User: The target is the DNA replication complex GINS protein PSF3 from Saccharomycetales, and the starting design is a 63-residue minibinder.

Target: MSYYDIDDILADSQKLPCKFSITIPGLGYLNGEPGCPIKENVRLELPIWLAEILAICSISNSSDYEENDEYRETTFLKLLEPEFFSPVFLNFIKSDALRLNLNPYMFYYRIVTKWSNMFGDAELVELISKALVDRASELNDLSFKLNDHFRGGNLEFMNNLDSYEKQLFKNSHKSYKDLKIWWLKKPN

Starting design: SLEEDFIIIFRIAEALSKYYSSEKLKIVLDLLEPRIETIVAYNGGDEESEKFLREFRKFKKKQ

This is the structural model for those sequences.
């Protein structure tokens, strides 16, 4: 492994909504309250790298010291459903993937991958993969059509891409230009 | 930033020490170490990044 993936590092810095399962002294600064505890059920957004680790860190329920019938293990942190995986958001993807604005979620497809690895959500992966295929097909078509630049629909679509899709367009467009230069040289 | 990540890691470790044995805490720190190592590699191994990694490893070893 000679190269690190900066997009993966940046994706890990993206924040997910979380909820602490217990009150923890000393962490109030994460919620803008330095010197205070962070209280049970406080909702906040934490980077994925931290949220992943705290969501798997289990603790014994305080009632575990009694013979209370069963051991309960909770985690310090529970991940909550982010807006971009909400039913409303996913239904929009199902109905109109090409108009979806992923620009606010620059690393959307990497976040989907990380989420699927944590929760095994095959339905999400299938839905998002289909959307990516449809959007990639449109990107490929646009990479050959410079004069369509003036149409508002094409401009809006290009403004709605995540970082992976922007890179996909750049690669496709570069390949088209390289092929065009080759043909202009050769047909003589 | 790396400094912010470093501060968060130390504060989390302090908070978790009230619930975890040192052995279990080391396991959590082992899960956190790759984040720091990746950032150090991205920065080209500059002295400030390497310093934070050394301090993290010292902290982990003391647990």
């Amino acid at each position: 492994m000679s190269y690190y993936d900066i997009d993966d590092i940046l994706a890990d810095s993206q924040k997910l909504p979380c909820k602490f399962s217990i009150t923890i002294p000393g962490l109030g600064y994460l919620n803008g309250e330095p010197g205070c505890p962070i209280k049970e059920n406080v909702r906040l957004e934490l980077p994925i790298w931290l949220a992943e680790i705290l969501a798997i860190c289990s603790i014994s329920n305080s009632s575990d010291y009694e013979e209370n019938d069963e051991y309960r293990e909770t985690t310090f942190l529970k991940l909550l459903e982010p807006e971009f995986f909400s039913p409303v958001f996913l239904n929009f993807i199902k109905s109109d993937a090409l108009r979806l604005n992923l620009n606010p979620y620059m690393f959307y497809y990497r976040i989907v991958t990380k989420w699927s690895n944590m929760f095994g959500d095959a339905e999400l992966v299938e839905l998002i993969s289909k959307a990516l295929v449809d959007r990639a097909s449109e990107l490929n078509d646009l990479s050959f059509k410079l004069n369509d630049h003036f149409r508002g629909g094409n401009l809006e679509f290009m403004n709605n891409l995540d970082s992976y899709e922007k890179q996909l367009f750049k690669n496709s467009h570069k390949s088209y230009k390289d092929l065009k230069i080759w043909w202009l040289k050769k047909p003589n | 930033s790396l400094e912010e990540d470093f501060i968060i890691i130390f504060r989390i470790a302090e908070a978790l020490s009230k619930y975890y044995s040192s052995e279990k805490l080391k396991i959590v720190l082992d899960l956190l170490e790759p984040r720091i190592e990746t950032i150090v590699a991205y920065n080209g191994g500059d002295e400030e990044s390497e310093k934070f990694l050394r301090e993290f490893r010292k902290f982990k070893k003391k647990q």

How does the binder sit on the target?

Model: It lays two helices across a largely hydrophobic surface. From the first, binder Ile8, Ile9, Ile12 and Leu16 cover a patch that includes target Leu27, Trp49, Leu50, Leu54 and Phe76. In the following loop, binder Tyr20 hydrogen-bonds to the backbone of target Ser58. From the second helix, binder Leu31 and Leu32 meet target Ile53, while binder Arg35, Thr38 and Tyr42 reach the target's N-terminal region. All structures here, and all gains, losses and ties in binding, are computed rather than measured.

User: Is the binder's Ala15→Leu variant a weaker or stronger partner for the target?

Model: Stronger, by prediction. Alanine in the first helix touches target Leu27, and leucine keeps that contact with a larger nonpolar side chain. Elsewhere, binder Asp5 gains a hydrogen bond to target Trp49 and binder Lys24 a salt bridge to target Glu73, while binder Ile12 loses some contacts. The benefit may therefore come from a wider readjustment. This candidate becomes the parent, the design on which further replacements are made.

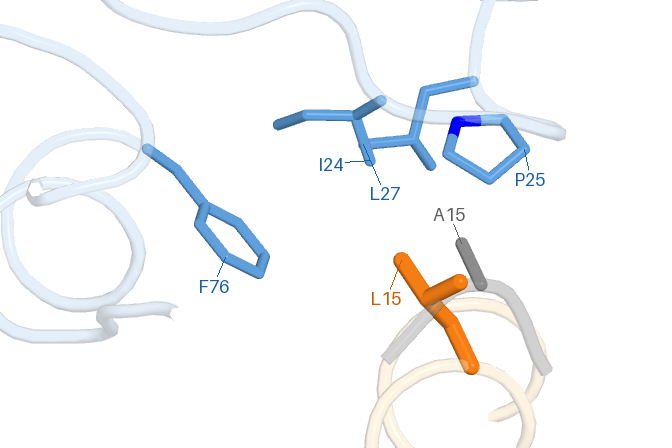
Ala15→Leu is shown with the old side chain gray, the new one orange, and target Ile24, Pro25, Leu27 and Phe76 blue. Each close-up shows one of several predicted models, with close polar atoms joined by dashes; the text follows the consensus of the predictions, so the two can differ.

User: What's the predicted effect of Leu16→Phe/Asp30→Ser on binding?

Model: Positive. Binder Leu16 reaches only target Phe76, whereas phenylalanine also meets target Ile53, Leu54 and Cys57, apparently filling a hydrophobic hollow more completely. Binder position 30, in the second helix, has no lasting contact with either side chain. The ring is the likelier contributor, but the replacements are not separated. Both pass into the parent.

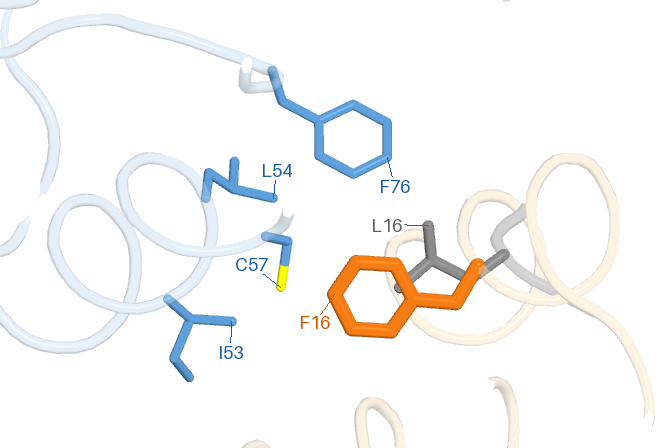
Leu16→Phe is shown among target Ile53, Leu54, Cys57 and Phe76.

User: Is the Thr38→Lys variant predicted to bind the target more strongly?

Model: Yes, it is expected to bind more strongly. Threonine in the second helix rests against target Ile9. Lysine keeps that contact, adds target Tyr4, and forms salt bridges with target Asp8 and Asp12. A long hydrocarbon stem with a positive tip seems well suited to a spot where nonpolar and acidic residues adjoin. Lys38 is carried forward.

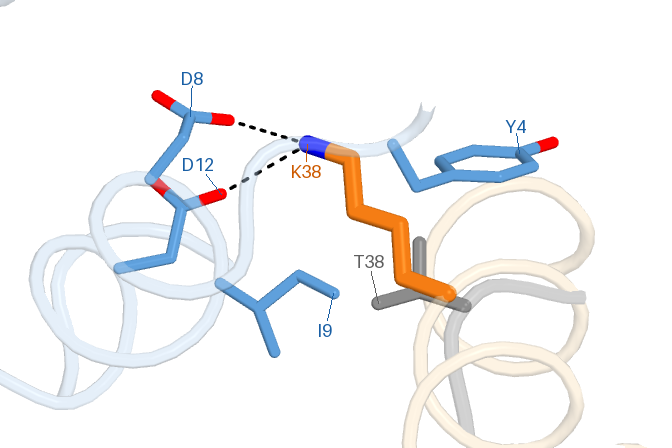
Thr38→Lys is shown beside target Tyr4, Asp8, Ile9 and Asp12.

User: Is Lys38→Leu predicted to be an improvement on the parent?

Model: No, a step backward. Leucine still lies against target Tyr4 and Ile9 but cannot pair with the aspartates, and binder Arg35 loses its hydrogen bond to the backbone of target Ile9. Since the nonpolar contacts survive, lysine's advantage probably lies in its charge. The parent keeps Lys38.

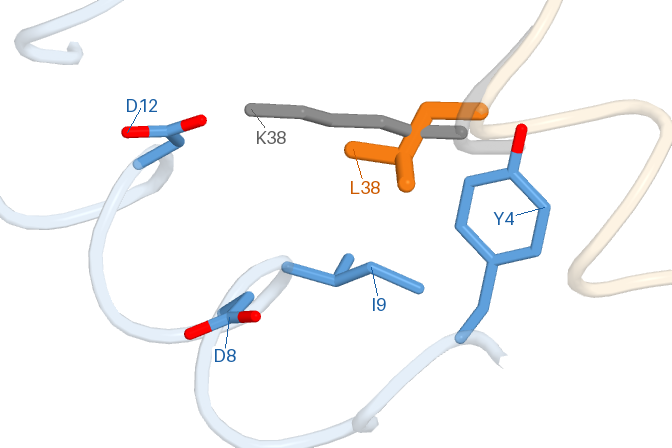
Lys38→Leu is shown with target Tyr4, Asp8, Ile9 and Asp12.

User: True or false: compared with the parent, Val28→Gly changes binding very little.

Model: True, as modelled. Removing this second-helix side chain gives up contact with target Cys57, while binder Lys24 gains hydrogen bonding to target Ser58. Either the valine contributes little or the new bonding offsets its loss. The parent is unchanged.

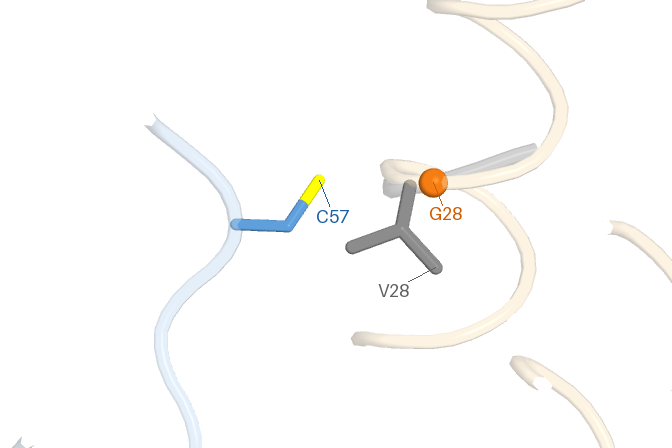
Val28→Gly is shown next to target Cys57.

User: Imagine a binder that differs from the parent only by Ile9→Val/Leu32→Asn. How would its affinity compare?

Model: Its predicted affinity is much lower. In the parent, binder Ile9 leans on target Trp49 and binder Leu32 on target Ile53. The candidate cannot be placed reliably on the target, so its contacts are unknown. Shortening one hydrophobic side chain and making the other polar could undermine the interface, but neither can be blamed alone. Both are dropped.

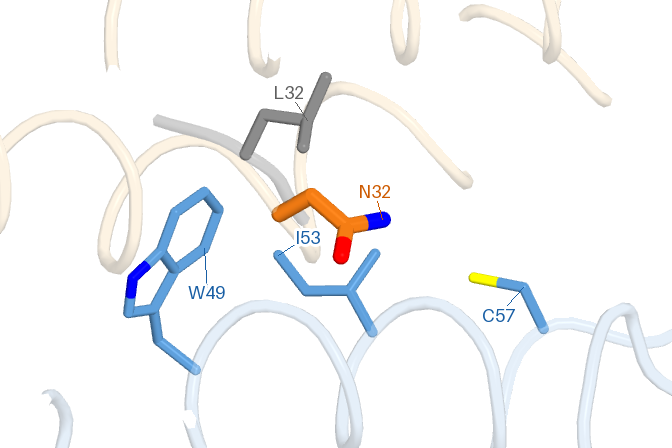
Leu32→Asn is shown with target Trp49, Ile53 and Cys57.

User: Does Leu15→Ala make the parent a weaker or stronger partner?

Model: Neither, according to the prediction. Leucine in the current parent contacts target Ile24 and Phe76; alanine instead sits by target Gly26 and Leu27. Binder Tyr19 and Tyr20 pick up target Pro25, while binder Ile12 and Phe16 lose target Leu54. Leucine's earlier advantage thus seems to depend on the surrounding sequence. The parent retains it.

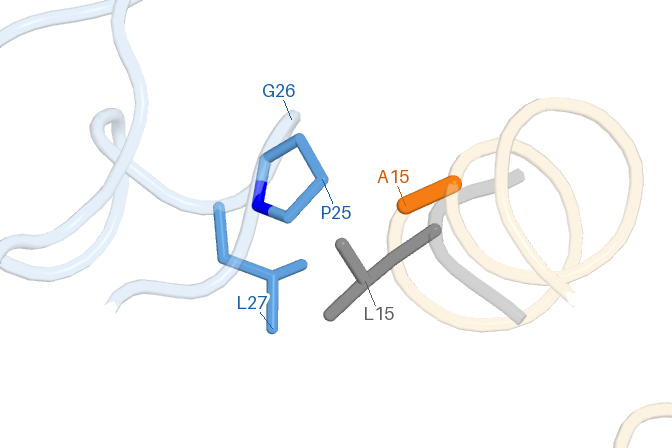
Leu15→Ala is shown near target Pro25, Gly26 and Leu27, with the old binder laid onto the new pose.

User: In brief, what's the effect of Ile9→Tyr/Tyr20→Asn on binding?

Model: Strongly negative, as computed. Tyrosine at binder position 9 still meets target Trp49. In the loop, however, asparagine only grazes target Cys57, Ser58 and Phe76, where Tyr20 supplies close contact and a hydrogen bond to the target backbone. Losing that reach is a plausible cause, though extra bulk at position 9 may also matter. Neither is kept.

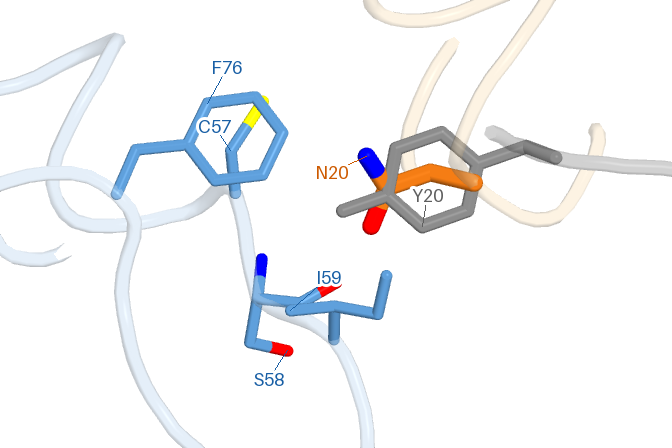
Tyr20→Asn is shown beside target Cys57, Ser58, Ile59 and Phe76.

User: Is Leu31→Tyr predicted to strengthen binding?

Model: No, it appears comparable. Leucine in the second helix covers target Ile53 and Ile56; tyrosine covers both and extends to target Cys57. There seems to be room for a ring but no clear reward for one, so Leu31 stays.

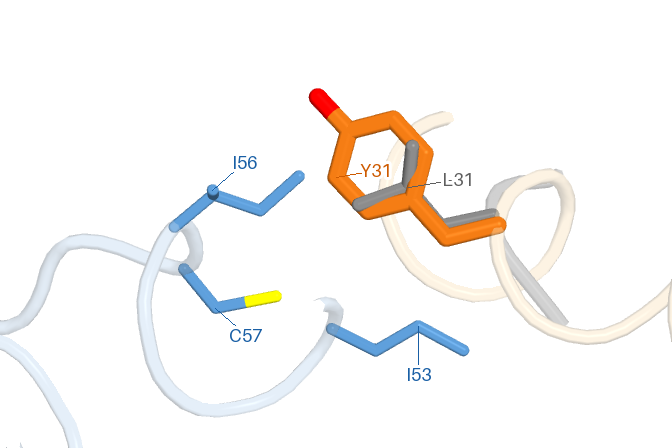
Leu31→Tyr is shown against target Ile53, Ile56 and Cys57.

User: Is the Asp5→Glu candidate expected to improve on the parent?

Model: No, they are roughly equal. Either acid, early in the first helix, touches and hydrogen-bonds to target Trp49. The longer glutamate also bonds to target Ser13, but binder Ile8 loses contact with target Leu50, and these changes may cancel. Asp5 remains.

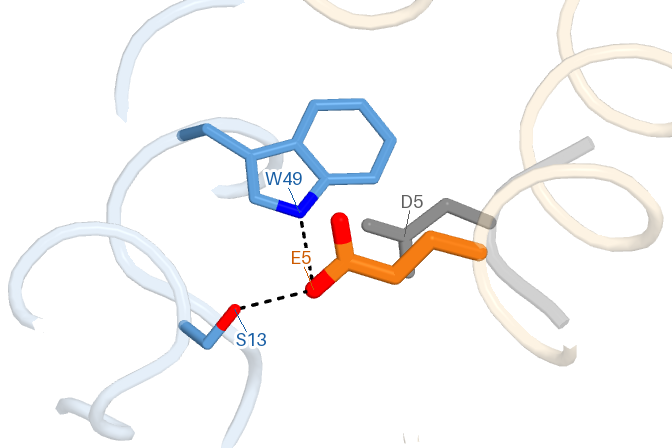
Asp5→Glu is shown with target Ser13 and Trp49.

User: True or false: Tyr42→Val makes little difference to binding.

Model: True, in the prediction. Tyrosine in the second helix spans target Ile6, Ile9 and Leu10, while valine reaches only target Ile9. The contacts don't explain why the smaller footprint costs so little. The parent keeps Tyr42.

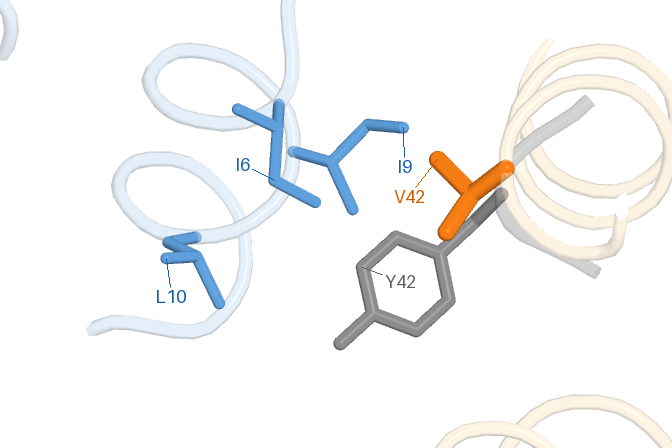
Tyr42→Val is shown near target Ile6, Ile9 and Leu10.

User: Suppose the only difference from the parent is Leu31→Ile/Glu37→Met. How would affinity compare?

Model: It is predicted to be lower. Isoleucine holds target Ile53 but loses target Ile56, and binder Phe16 slips away from target Leu54. Further along the second helix, binder Glu37 brushes target Tyr4, whereas methionine finds no consistent partner. Isoleucine's branching near the backbone may fit less well, but its effect isn't isolated. The pair is set aside.

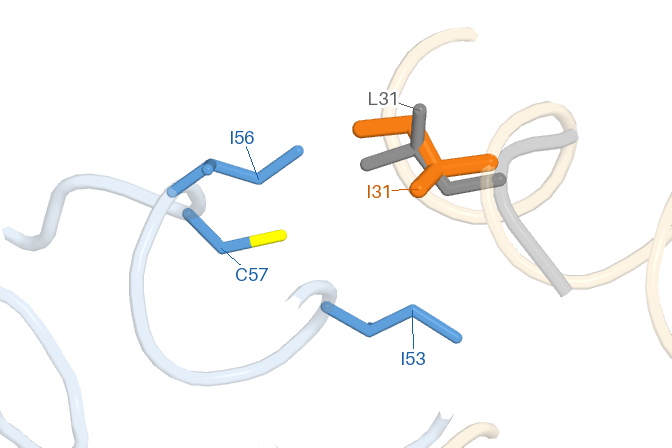
Leu31→Ile is shown with target Ile53, Ile56 and Cys57.

User: Is the Phe16→Met/Leu31→Ser variant a weaker or stronger partner?

Model: Weaker, as modelled. Methionine keeps target Cys57 and Phe76 but misses the ring's contacts with target Ile53 and Leu54. Serine scarcely reaches target Ile53 and loses target Ile56. Both replacements thin the hydrophobic cover over the same target helix, so either could contribute. The parent stands.

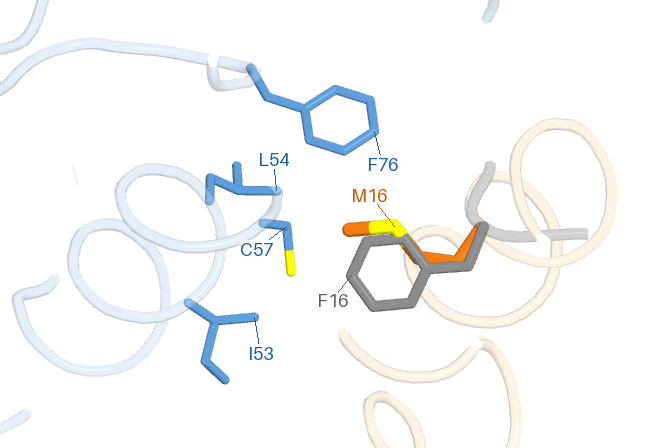
Phe16→Met is shown among target Ile53, Leu54, Cys57 and Phe76.

User: What's the predicted effect of Leu31→Ala/Ala41→Val, briefly?

Model: Negative, by a large margin. Alanine at binder position 31 retains target Ile53 but not Ile56, and binder position 41, in the same helix, contacts target Tyr4 before and after. Binder Ile12, Leu15 and Tyr19 also lose contacts, which suggests that changes in the second helix disturb the seating of the first. Their separate roles are unresolved, and neither is adopted.

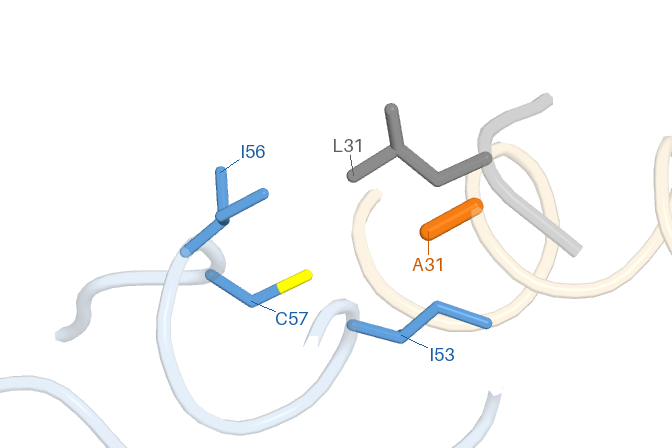
Leu31→Ala is shown beside target Ile53, Ile56 and Cys57.

User: Is the Arg11→Ala variant predicted to bind more strongly?

Model: No, about equally. Arginine in the first helix lies against target Tyr29 and forms no salt bridge with the target. Alanine just skims target Leu27 and Tyr29, so neither length nor positive charge seems important here. Arg11 stays in the parent.

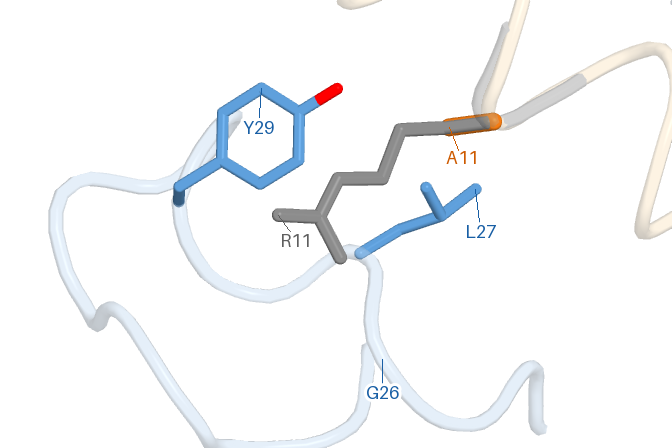
Arg11→Ala is shown near target Gly26, Leu27 and Tyr29.

User: Is Phe16→Trp/Ala41→Val predicted to be an improvement on the parent?

Model: No, a large step backward. Tryptophan contacts target Leu54, Cys57 and Phe76 but loses target Ile53, while valine, like alanine, meets target Tyr4. The binder shifts, and its Ile8 leaves target Trp49 and Leu50. The larger ring may be too bulky, but Ala41→Val also appears in the poor Leu31→Ala candidate and could be responsible. Both are discarded.

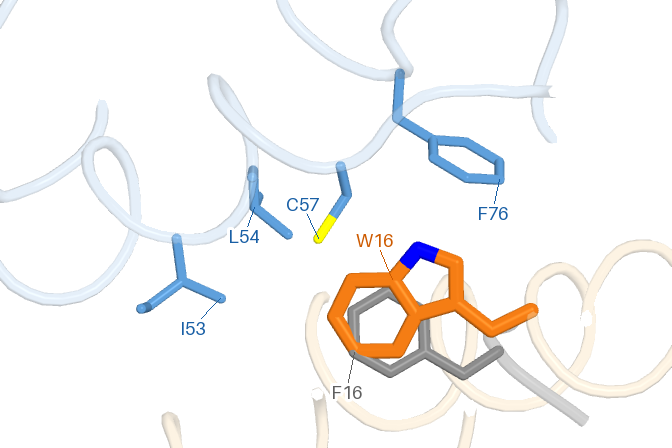
Phe16→Trp is shown with target Ile53, Leu54, Cys57 and Phe76.

User: True or false: compared with the parent, Phe16→Lys changes binding very little.

Model: False; predicted binding deteriorates sharply. No trustworthy bound arrangement emerges, so lysine's contacts can't be described. Phenylalanine sits among target Ile53, Leu54, Cys57 and Phe76, and swapping it for a charge in those nonpolar surroundings is probably costly. Here the loss traces to binder position 16 alone, and Phe16 is retained.

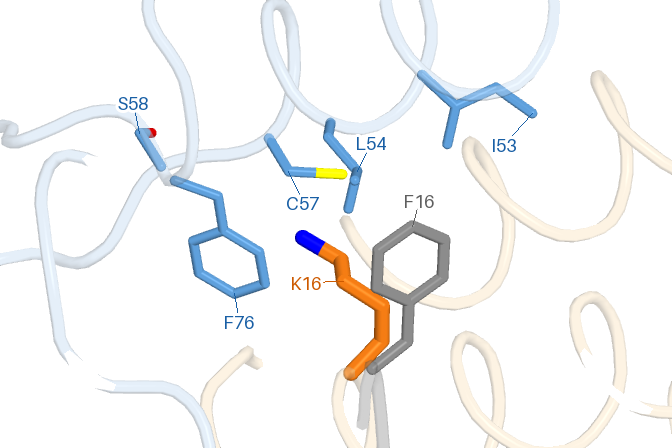
Phe16→Lys is shown with target Ile53, Leu54, Cys57, Ser58 and Phe76.

User: Imagine the parent with only Ile8→Leu/Arg11→Asp. How would its affinity compare?

Model: Its computed affinity is roughly unchanged. Leucine keeps isoleucine's contacts with target Leu30, Trp49 and Leu50 but loses target Tyr29. Aspartate, a turn along the first helix, touches that tyrosine as arginine does, adds a hydrogen bond to it, and reaches target Leu27. The conservative swap and the charge reversal seem tolerated together, but are not carried forward.

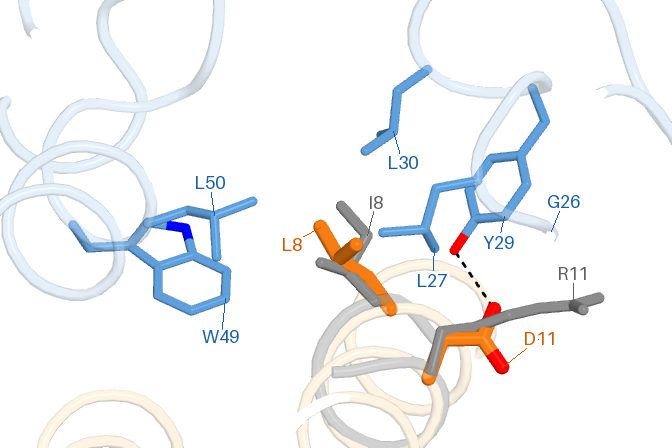
Ile8→Leu/Arg11→Asp is shown with target Gly26, Leu27, Tyr29, Leu30, Trp49 and Leu50.

User: Which design comes out best overall?

Model: The one carrying Ala15→Leu/Leu16→Phe/Asp30→Ser/Thr38→Lys. It is predicted to bind far better than the starting design, and its interface is modelled with confidence.

Final design: SLEEDFIIIFRIAELFSKYYSSEKLKIVLSLLEPRIEKIVAYNGGDEESEKFLREFRKFKKKQ

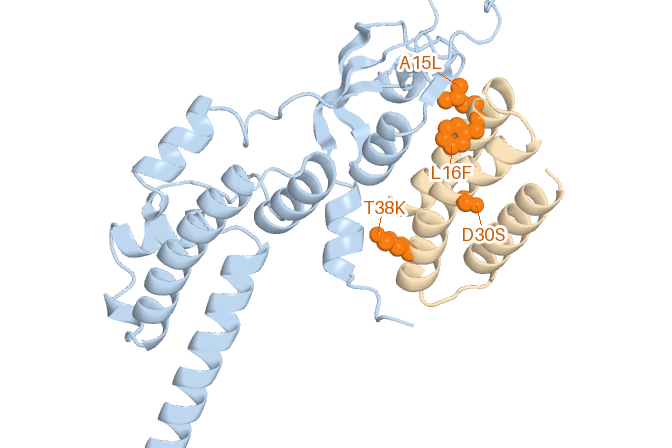
The final complex is shown with the target pale blue, the binder pale orange, and side chains that differ from the start as orange spheres.

User: What does this target want from a binder?

Model: The predictions favor a hydrophobic center flanked by well-placed polar groups. The clearest preferences are phenylalanine at binder position 16, between target Ile53, Leu54, Cys57 and Phe76, and lysine at binder position 38, within reach of target Asp8 and Asp12. At binder position 31, leucine or tyrosine covers target Ile53 and Ile56.

Paired replacements suggest, less firmly, keeping binder Ile9 and Leu32 against target Trp49 and Ile53, binder Tyr20 bonded to the backbone of target Ser58, and binder Ala41 small. Binder Ile12, Tyr19 and Arg35 also line the interface, though no candidate tests them. Binder positions 5, 8, 11, 15, 28 and 42 tolerate the replacements tried on the final parent.

The predictions disfavor lysine at position 16 and trading the charge at 38 for leucine. With the caution due to paired changes, they also argue against methionine or tryptophan at 16, asparagine at 20 or 32, isoleucine, serine or alanine at 31, and valine at 41.